# Minibinder variants against ribosomal RNA large subunit methyltransferase H

The target was ribosomal RNA large subunit methyltransferase H from *Sulfurovum* sp.

Target sequence: MKINVIIIDKKGKDQLYAPLIEHYKKISKPFAKVEVIELFDKEIAKAQDISPEAAQRSYSKALEKYLGSGINIALDPASKEVDSFEFAKLLKDSVTVNFYIGGAYGFERDFLSKCNNAVSFGKITLSHKLVKVVLMEQIFRGLTINHNHPYHK

Starting binder: SHHEEEEATRLAAEALRDAIELELAFQEARRARGLPPPFGAPYGADDADLDDDDLSELDHVDFSTPAGARKYADFLRRQAEEVRRQHHHQ

Predicted starting complex, target first:
Amino acid sequence: MKINVIIIDKKGKDQLYAPLIEHYKKISKPFAKVEVIELFDKEIAKAQDISPEAAQRSYSKALEKYLGSGINIALDPASKEVDSFEFAKLLKDSVTVNFYIGGAYGFERDFLSKCNNAVSFGKITLSHKLVKVVLMEQIFRGLTINHNHPYHK
Amino acid sequence: SHHEEEEATRLAAEALRDAIELELAFQEARRARGLPPPFGAPYGADDADLDDDDLSELDHVDFSTPAGARKYADFLRRQAEEVRRQHHHQ
Repeated sequence: MKINVIIIDKKGKDQLYAPLIEHYKKISKPFAKVEVIELFDKEIAKAQDISPEAAQRSYSKALEKYLGSGINIALDPASKEVDSFEFAKLLKDSVTVNFYIGGAYGFERDFLSKCNNAVSFGKITLSHKLVKVVLMEQIFRGLTINHNHPYHK
Repeated sequence: SHHEEEEATRLAAEALRDAIELELAFQEARRARGLPPPFGAPYGADDADLDDDDLSELDHVDFSTPAGARKYADFLRRQAEEVRRQHHHQ
């Protein structure tokens, strides 16, 4: 099983959470190969200075090439909240799962309509870099649920 | 060993809680400056002043060991305290 985390992210401060990211990648390895793909694009930076709509469009342009085969799941705060068991179901019976984290202005509705699902981890406001870490932990937790491995009692 | 990895995983869960506390400290500092919440805004919590010298402390963190995981968690807690102290003095 392969899981891709594709994130629109600005460069800087990546060292702060890298130890946690690498740890969750490592302990997920018995269940899935988890890859993190960070996209830094000058056109996104320009679009963000123009308008929220231009920003959202620029995220779609950067991400659409990854919407190939597999299950595509957008992480979108405005979408339905899921618990760890509901999240684990998203990882079942798939060879490839792609998670998408947009930029600060969120996703175009058109991009979301092309995804198989759009989900939220709740209303807690988190930085982009920390949302990435939370997603990595939830992936590991979902994998342990699906494989009946104790992670928390 | 399996025991060391299980302990490191448990410590990682604690460190993630410390990272959330650091994020909440950043959001508190932003609110004190009259800034909007970071999610959905062009400025994330990484607008906080963590310079390259502070981050160099993480160059020697080995998360495969419990000692390394503790160093990382201690770093996060110290940063959260520093952010809150700077906010309190404003």

Every structure and binding effect described here was predicted by computation, not measured.

## Variant 1: P42G/Y72R

In the starting binder, the first baseline, loop residue Pro42 rested against target Tyr105. Tyr72, in helix 3, contacted target Leu16, Pro19 and Leu20 and hydrogen-bonded to the Leu16 backbone. Predicted binding was essentially unchanged, and the baseline stayed. Gly42 formed a backbone hydrogen bond with target Ala104, while Arg72 kept only the packing against Leu16 and Leu20. Gains and losses may have cancelled.

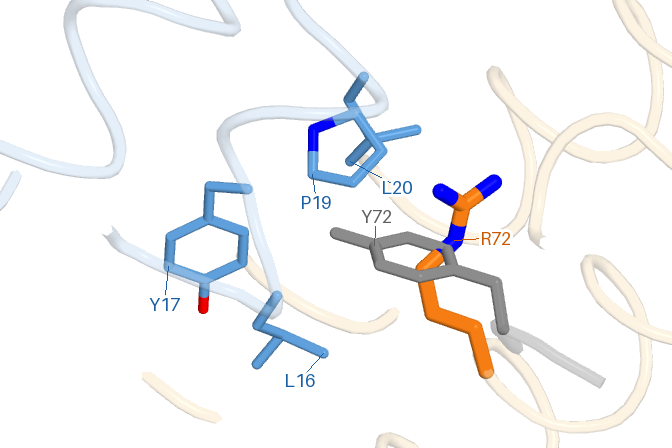
Y72R beside target Leu16, Pro19 and Leu20, with the old side chain in gray, the new one in orange and target residues in blue. Each close-up shows one of several predicted models, with close polar atoms joined by dashes; only those that persist from model to model count as bonds in the text.

## Variant 2: A8T/A41T

Ala8 in helix 1 grazed target His23, and Ala41 in the loop lay at the edge of target Ala104. The pair was predicted to improve binding and became the baseline. Thr8 remained peripheral, but the Thr41 backbone bonded to that of Ala104. Binder Glu23, Pro42 and Tyr43 gained hydrogen bonds to target Tyr17, Leu126 and Ser120, respectively. A better-seated loop was a plausible cause, though neither mutation was tested alone.

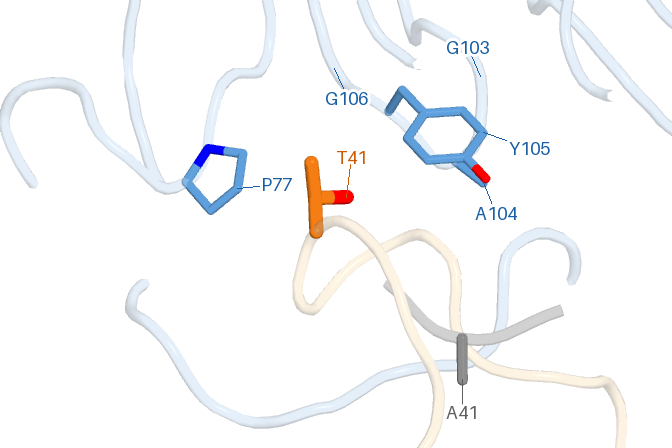
A41T near target Ala104 and Tyr105, with the old binder laid onto the new pose.

## Variant 3: A13Y/S64E

Ala13 in helix 1 only brushed target Tyr24 and Tyr151, as loop residue Ser64 did target Lys26. The variant came out level in the prediction and was not kept. Tyr13 reached target Glu137 and His152, and Glu64 formed a salt bridge with Lys26. The binder loop lost hydrogen bonds to target His128, perhaps offsetting these additions.

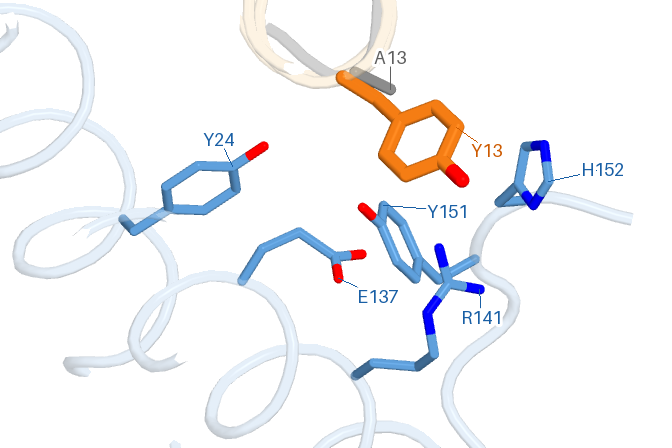
A13Y among target Tyr24, Glu137, Tyr151 and His152.

## Variant 4: T9M

Thr9 in helix 1 hydrogen-bonded to target His23 and sat against Ile27 and Tyr151. Methionine was predicted to impair binding, so threonine stayed. Met9 exchanged those partners for target Phe140, and binder Glu5 also lost Ile27. The longer side chain probably fitted poorly where a compact one had sat.

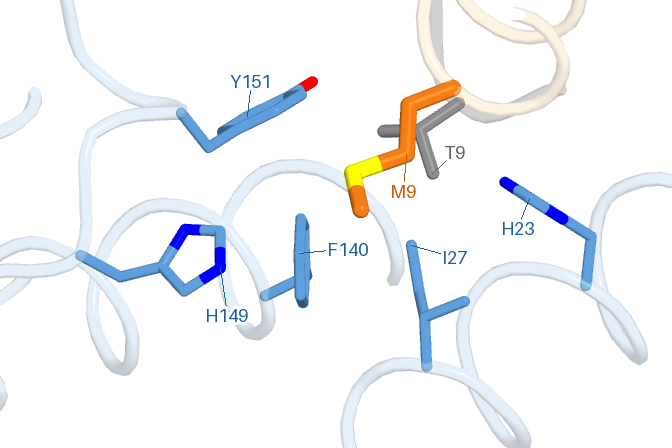
T9M with target His23, Ile27, Phe140 and Tyr151.

## Variant 5: Y43L/S64W

Loop residue Tyr43 lay against target Leu75, Pro77 and Val131, with hydrogen bonds to Ser120, His128 and the backbone of Phe121 and Gly122. Ser64 scarcely reached target Lys26. The predicted effect was negative, and the baseline held. Trp64 leaned on Lys26, while Leu43 contacted only target Thr125. Leucine has neither a ring nor a hydroxyl, so loss of the tyrosine anchor was the likelier cause, although the mutations were not separated.

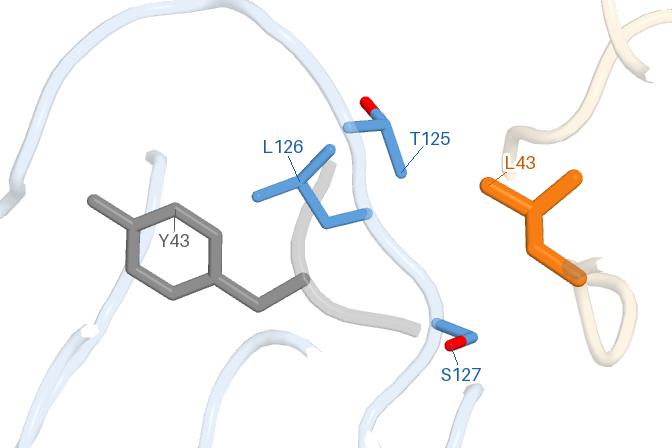
Y43L near target Thr125, Leu126 and Ser127, with the old binder superposed on the new pose.

## Variant 6: A12M/P42G

Ala12 in helix 1 touched target His23. Pro42 contacted target Pro77 and shared a backbone hydrogen bond with Leu126. This variant came out slightly ahead in the prediction and was carried forward. Met12 spanned target Pro19, Leu20 and His23, whereas Gly42 made only glancing contacts and binder Thr9 lost His23 and Ile27. Broader hydrophobic coverage of the target helix may have just outweighed the losses, but the gain belonged to the pair.

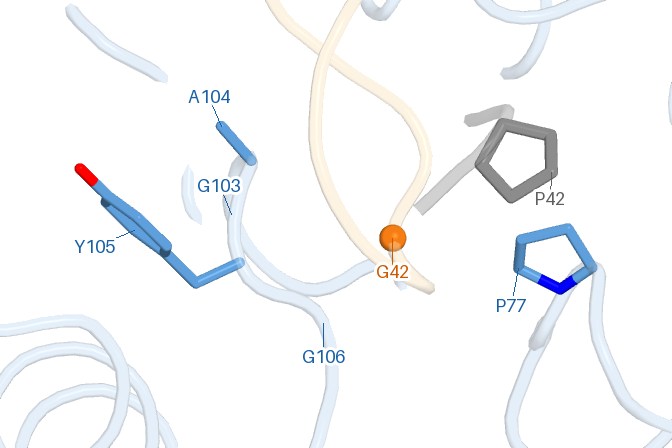
P42G near target Pro77, Ala104 and Tyr105, with the old binder laid onto the new pose.

## Variant 7: A19W/Y72F

Ala19 in helix 1 sat against target Tyr17. Tyr72 bonded to the target Leu16 backbone and contacted Pro19 and Leu20. Together the mutations were predicted to diminish binding greatly, and they were dropped. Trp19 touched target Leu16, Tyr17, Leu20 and Leu130, and Phe72 kept the packing without the hydrogen bond. Binder Leu16, Ile20 and Glu23 lost interactions with target Val133, Leu130 and Tyr17, respectively. Since variant 1 had tolerated losing the Tyr72 bond, crowding by tryptophan seemed the better explanation.

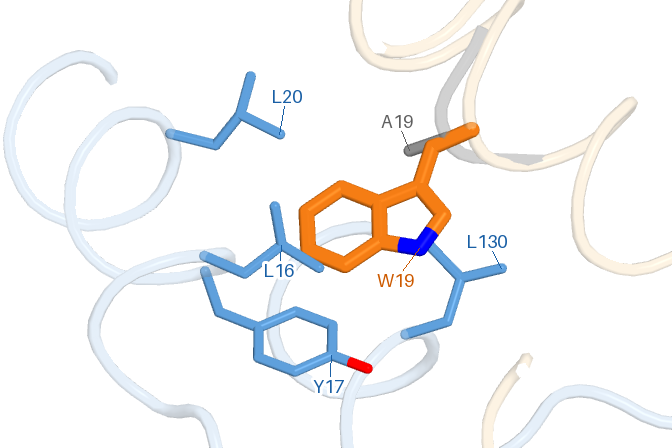
A19W among target Leu16, Tyr17, Leu20 and Leu130.

## Variant 8: D53I

Asp53, in a binder loop, had no consistent contact with the target. Isoleucine was predicted to boost binding and joined the baseline. Ile53 settled against target Leu16, a nonpolar side chain that probably suited a hydrocarbon neighbor better than a carboxylate. Farther away, binder Glu23 gained a hydrogen bond to the target Ser127 backbone, and binder Tyr43 bonded to target Ser120 and Gly122, so part of the benefit may have been indirect.

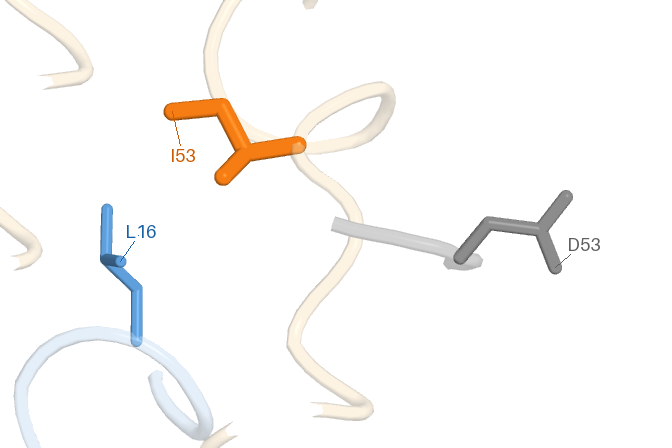
D53I beside target Leu16, with the old binder overlaid on the new pose.

## Variant 9: A13I/G40W

Ala13 lay just within reach of target Tyr24 and Tyr151, and loop residue Gly40 skimmed target Ala104 and Tyr105. The predicted effect was neutral, leaving the baseline in place. Ile13 met Tyr151, and Trp40 covered target Thr125 and Leu126. However, binder Gln27 and Thr41 lost their hydrogen bonds and Ile53 left target Leu16, suggesting that the added bulk merely traded contacts.

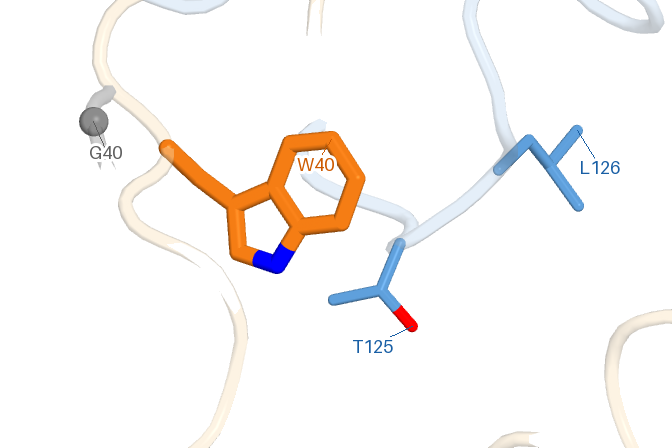
G40W beside target Thr125 and Leu126, with the old binder laid onto the new pose.

## Variant 10: D47S

Loop residue Asp47 made marginal contact with target Ser127. Serine made no appreciable difference to predicted binding and was not adopted. Ser47 touched target Lys129, while binder Phe39 lost target Tyr105. The acidic group appeared to contribute little here.

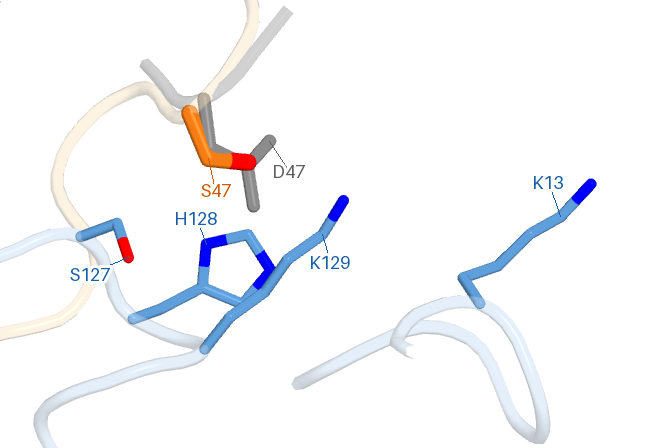
D47S with target Lys13, Ser127, His128 and Lys129.

## Variant 11: L22I/Y72M

Leu22 in helix 1 lightly touched target Leu16 and Tyr17. Tyr72 still held the target Leu16 backbone, Pro19 and Leu20. The pair came out behind in the prediction and was set aside. Ile22 only grazed Tyr17, and Met72 retained only Pro19. Binder Glu23 lost its bond to Tyr17, and binder Leu50 left target Leu16. Thinner packing on this target helix, or a β-branched residue within the binder helix, could have been responsible.

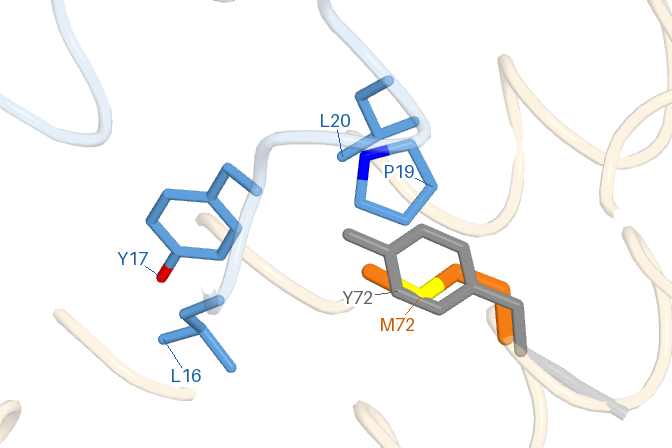
Y72M facing target Leu16, Tyr17, Pro19 and Leu20.

## Variant 12: D47N/Y72L

Asp47 sat at the fringe of target Ser127, and Tyr72 engaged target Leu16, Pro19 and Leu20 as before. Binding was predicted to stay about the same, and the baseline was retained. Asn47 remained marginal, while Leu72 kept only Pro19. Methionine had lost the same contacts in variant 11, so those losses alone did not explain the differing outcomes.

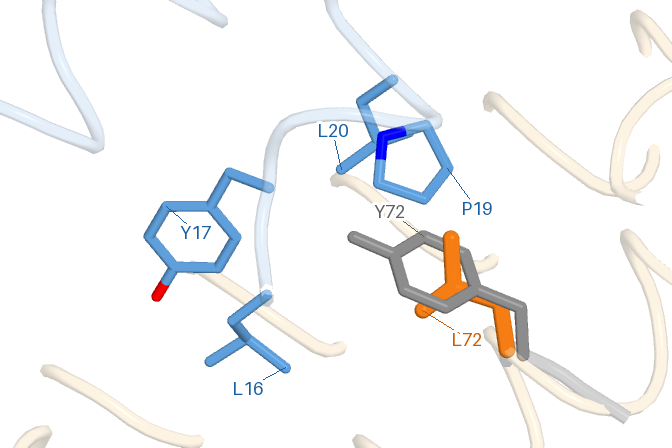
Y72L alongside target Leu16, Tyr17, Pro19 and Leu20.

## Variant 13: E23H

Glu23 in helix 1 hydrogen-bonded to target Tyr17 and to the side chain and backbone of Ser127, and it touched Leu130. Histidine came out even in the prediction and was not carried forward. The new side chain bonded to the target Thr125 backbone and lay against Leu126, Ser127 and Leu130. Hydrogen bonds in the binder loop also shifted. One polar network apparently replaced another, with no need for a negative charge.

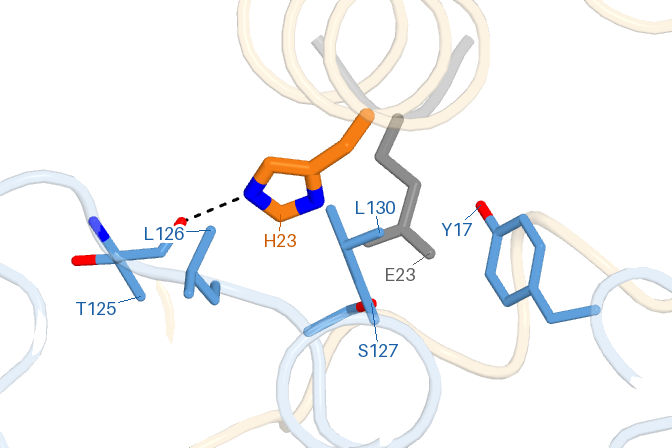
E23H among target Tyr17, Thr125, Leu126, Ser127 and Leu130.

## Variant 14: G40M/L76M

Gly40 was loosely associated with target Ala104 and Tyr105, as Leu76 in helix 3 was with target Leu16 and Tyr17. The prediction hardly moved, so the baseline stood. Met40 made firmer contact with Ala104, but Met76 stayed peripheral. Binder Gln27 lost its bond to target Thr125, as in variant 9, which may have offset the new packing.

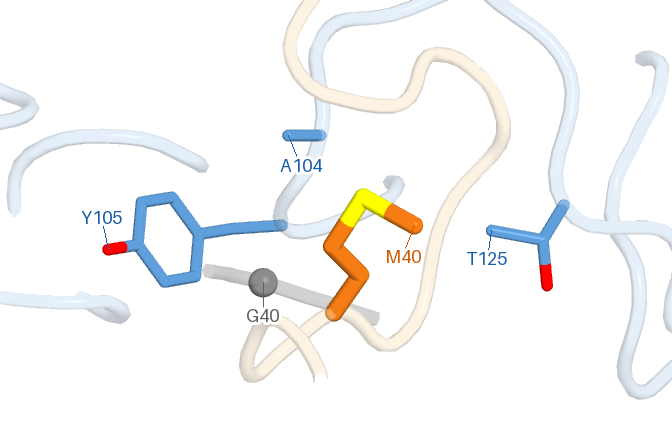
G40M near target Ala104, Tyr105 and Thr125.

## Variant 15: T9H/M12D

On helix 1, Thr9 contacted target Tyr151, and Met12 covered target Pro19, Leu20 and His23. The predicted effect was strongly negative, and neither mutation was kept. His9 touched target Phe140 and Tyr151. Asp12 hydrogen-bonded to target His23 and Tyr24 but gave up Pro19 and Leu20. These bonds probably did not repay the cost of stripping water from a charge beside a nonpolar patch. Extra bulk at position 9 may also have hurt, as suspected in variant 4.

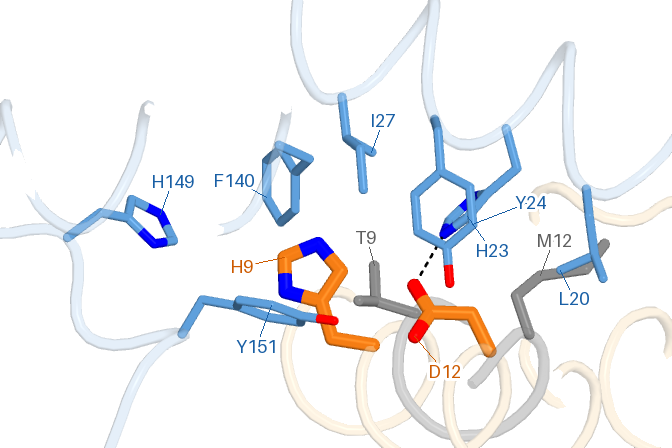
T9H/M12D with target Leu20, His23, Tyr24, Phe140 and Tyr151.

## Variant 16: F39L

Loop residue Phe39 rested on target Tyr105. Leucine was predicted neither to improve nor to impair binding, and phenylalanine stayed. Leu39 only brushed target Ala104, while the binder Gly44 backbone gained bonds to target Leu126 and His128. The aromatic contact seemed dispensable, or else the loop compensated for it.

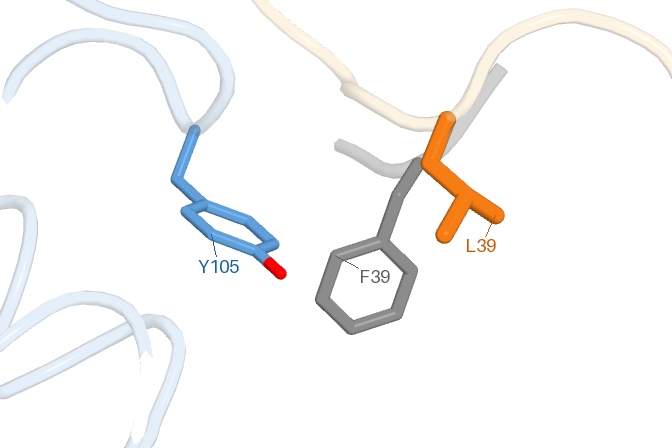
F39L beside target Tyr105.

## Variant 17: G42R

In the baseline, Gly42 shared a backbone hydrogen bond with target Ala104. Arginine left predicted binding much as it was and was not adopted. Arg42 contacted target Pro77, Lys123 and Thr125 and bonded to the backbones of Pro77 and Leu126. The cost of ordering a long, flexible side chain may have absorbed the benefit of these contacts.

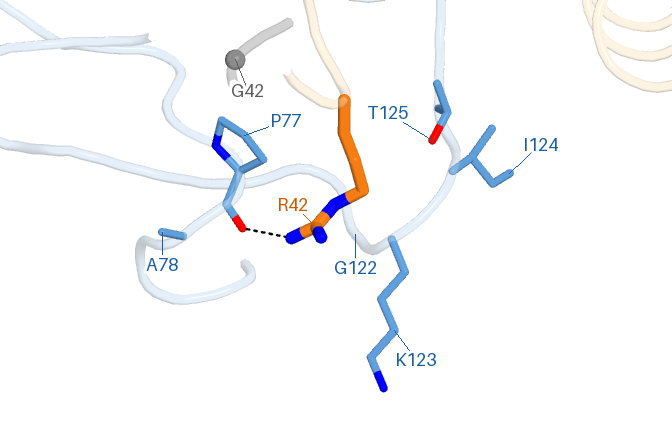
G42R near target Pro77, Lys123 and Thr125, with the old binder superposed on the new pose.

## Final design: A8T/A12M/A41T/P42G/D53I

The best design was variant 8, which also carried the mutations of variants 2 and 6. It came out far ahead of the starting binder in the prediction, and its interface was modelled with confidence.

Final binder: SHHEEEETTRLMAEALRDAIELELAFQEARRARGLPPPFGTGYGADDADLDDIDLSELDHVDFSTPAGARKYADFLRRQAEEVRRQHHHQ

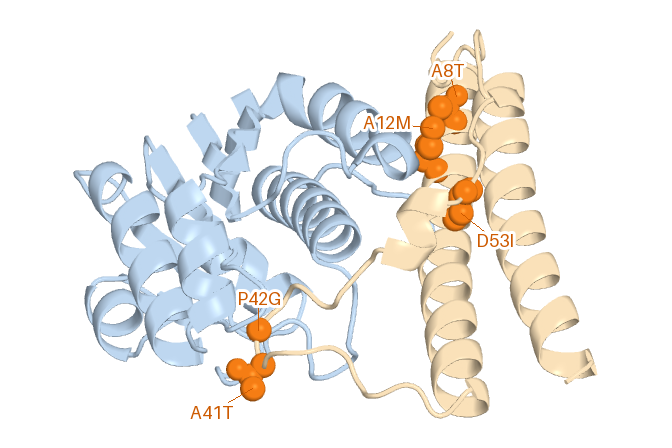
The final complex, with the target in pale blue, the binder in pale orange and side chains that differ from the start as orange spheres.

## What the predictions favored

The predictions favored nonpolar coverage of the target helix from Leu16 to His23. Binder Met12 spanned Pro19, Leu20 and His23, assisted by Phe63 and Tyr72, while binder Leu50, Ile53 and Leu55 gathered around target Leu16. D53I was the only gain traced to a single mutation. No variant replacing Tyr72 came out ahead, although those with arginine or leucine held level.

Elsewhere on helix 1, the favored design kept Thr9 and Ala19 small, and set binder Leu16 and Ile20 against target Val133 and Leu130. Polar Glu23 and Gln27 bonded to target Ser127 and Thr125, and histidine was an acceptable substitute for Glu23. In the binder loop, Thr41 and Gly42 offered backbone bonds to target Ala104. Tyr43 appeared to be the anchor, combining packing against target Leu75, Pro77 and Val131 with hydrogen bonds to Ser120 through Gly122.

The predictions argued against methionine at binder position 9. On the weaker evidence of paired mutations, they also disfavored a negative charge at 12, a bulky ring at 19, loss of the tyrosine at 43 and the L22I/Y72M combination. Variants that added contacts at 13, 40, 47 or 64 brought no predicted gain.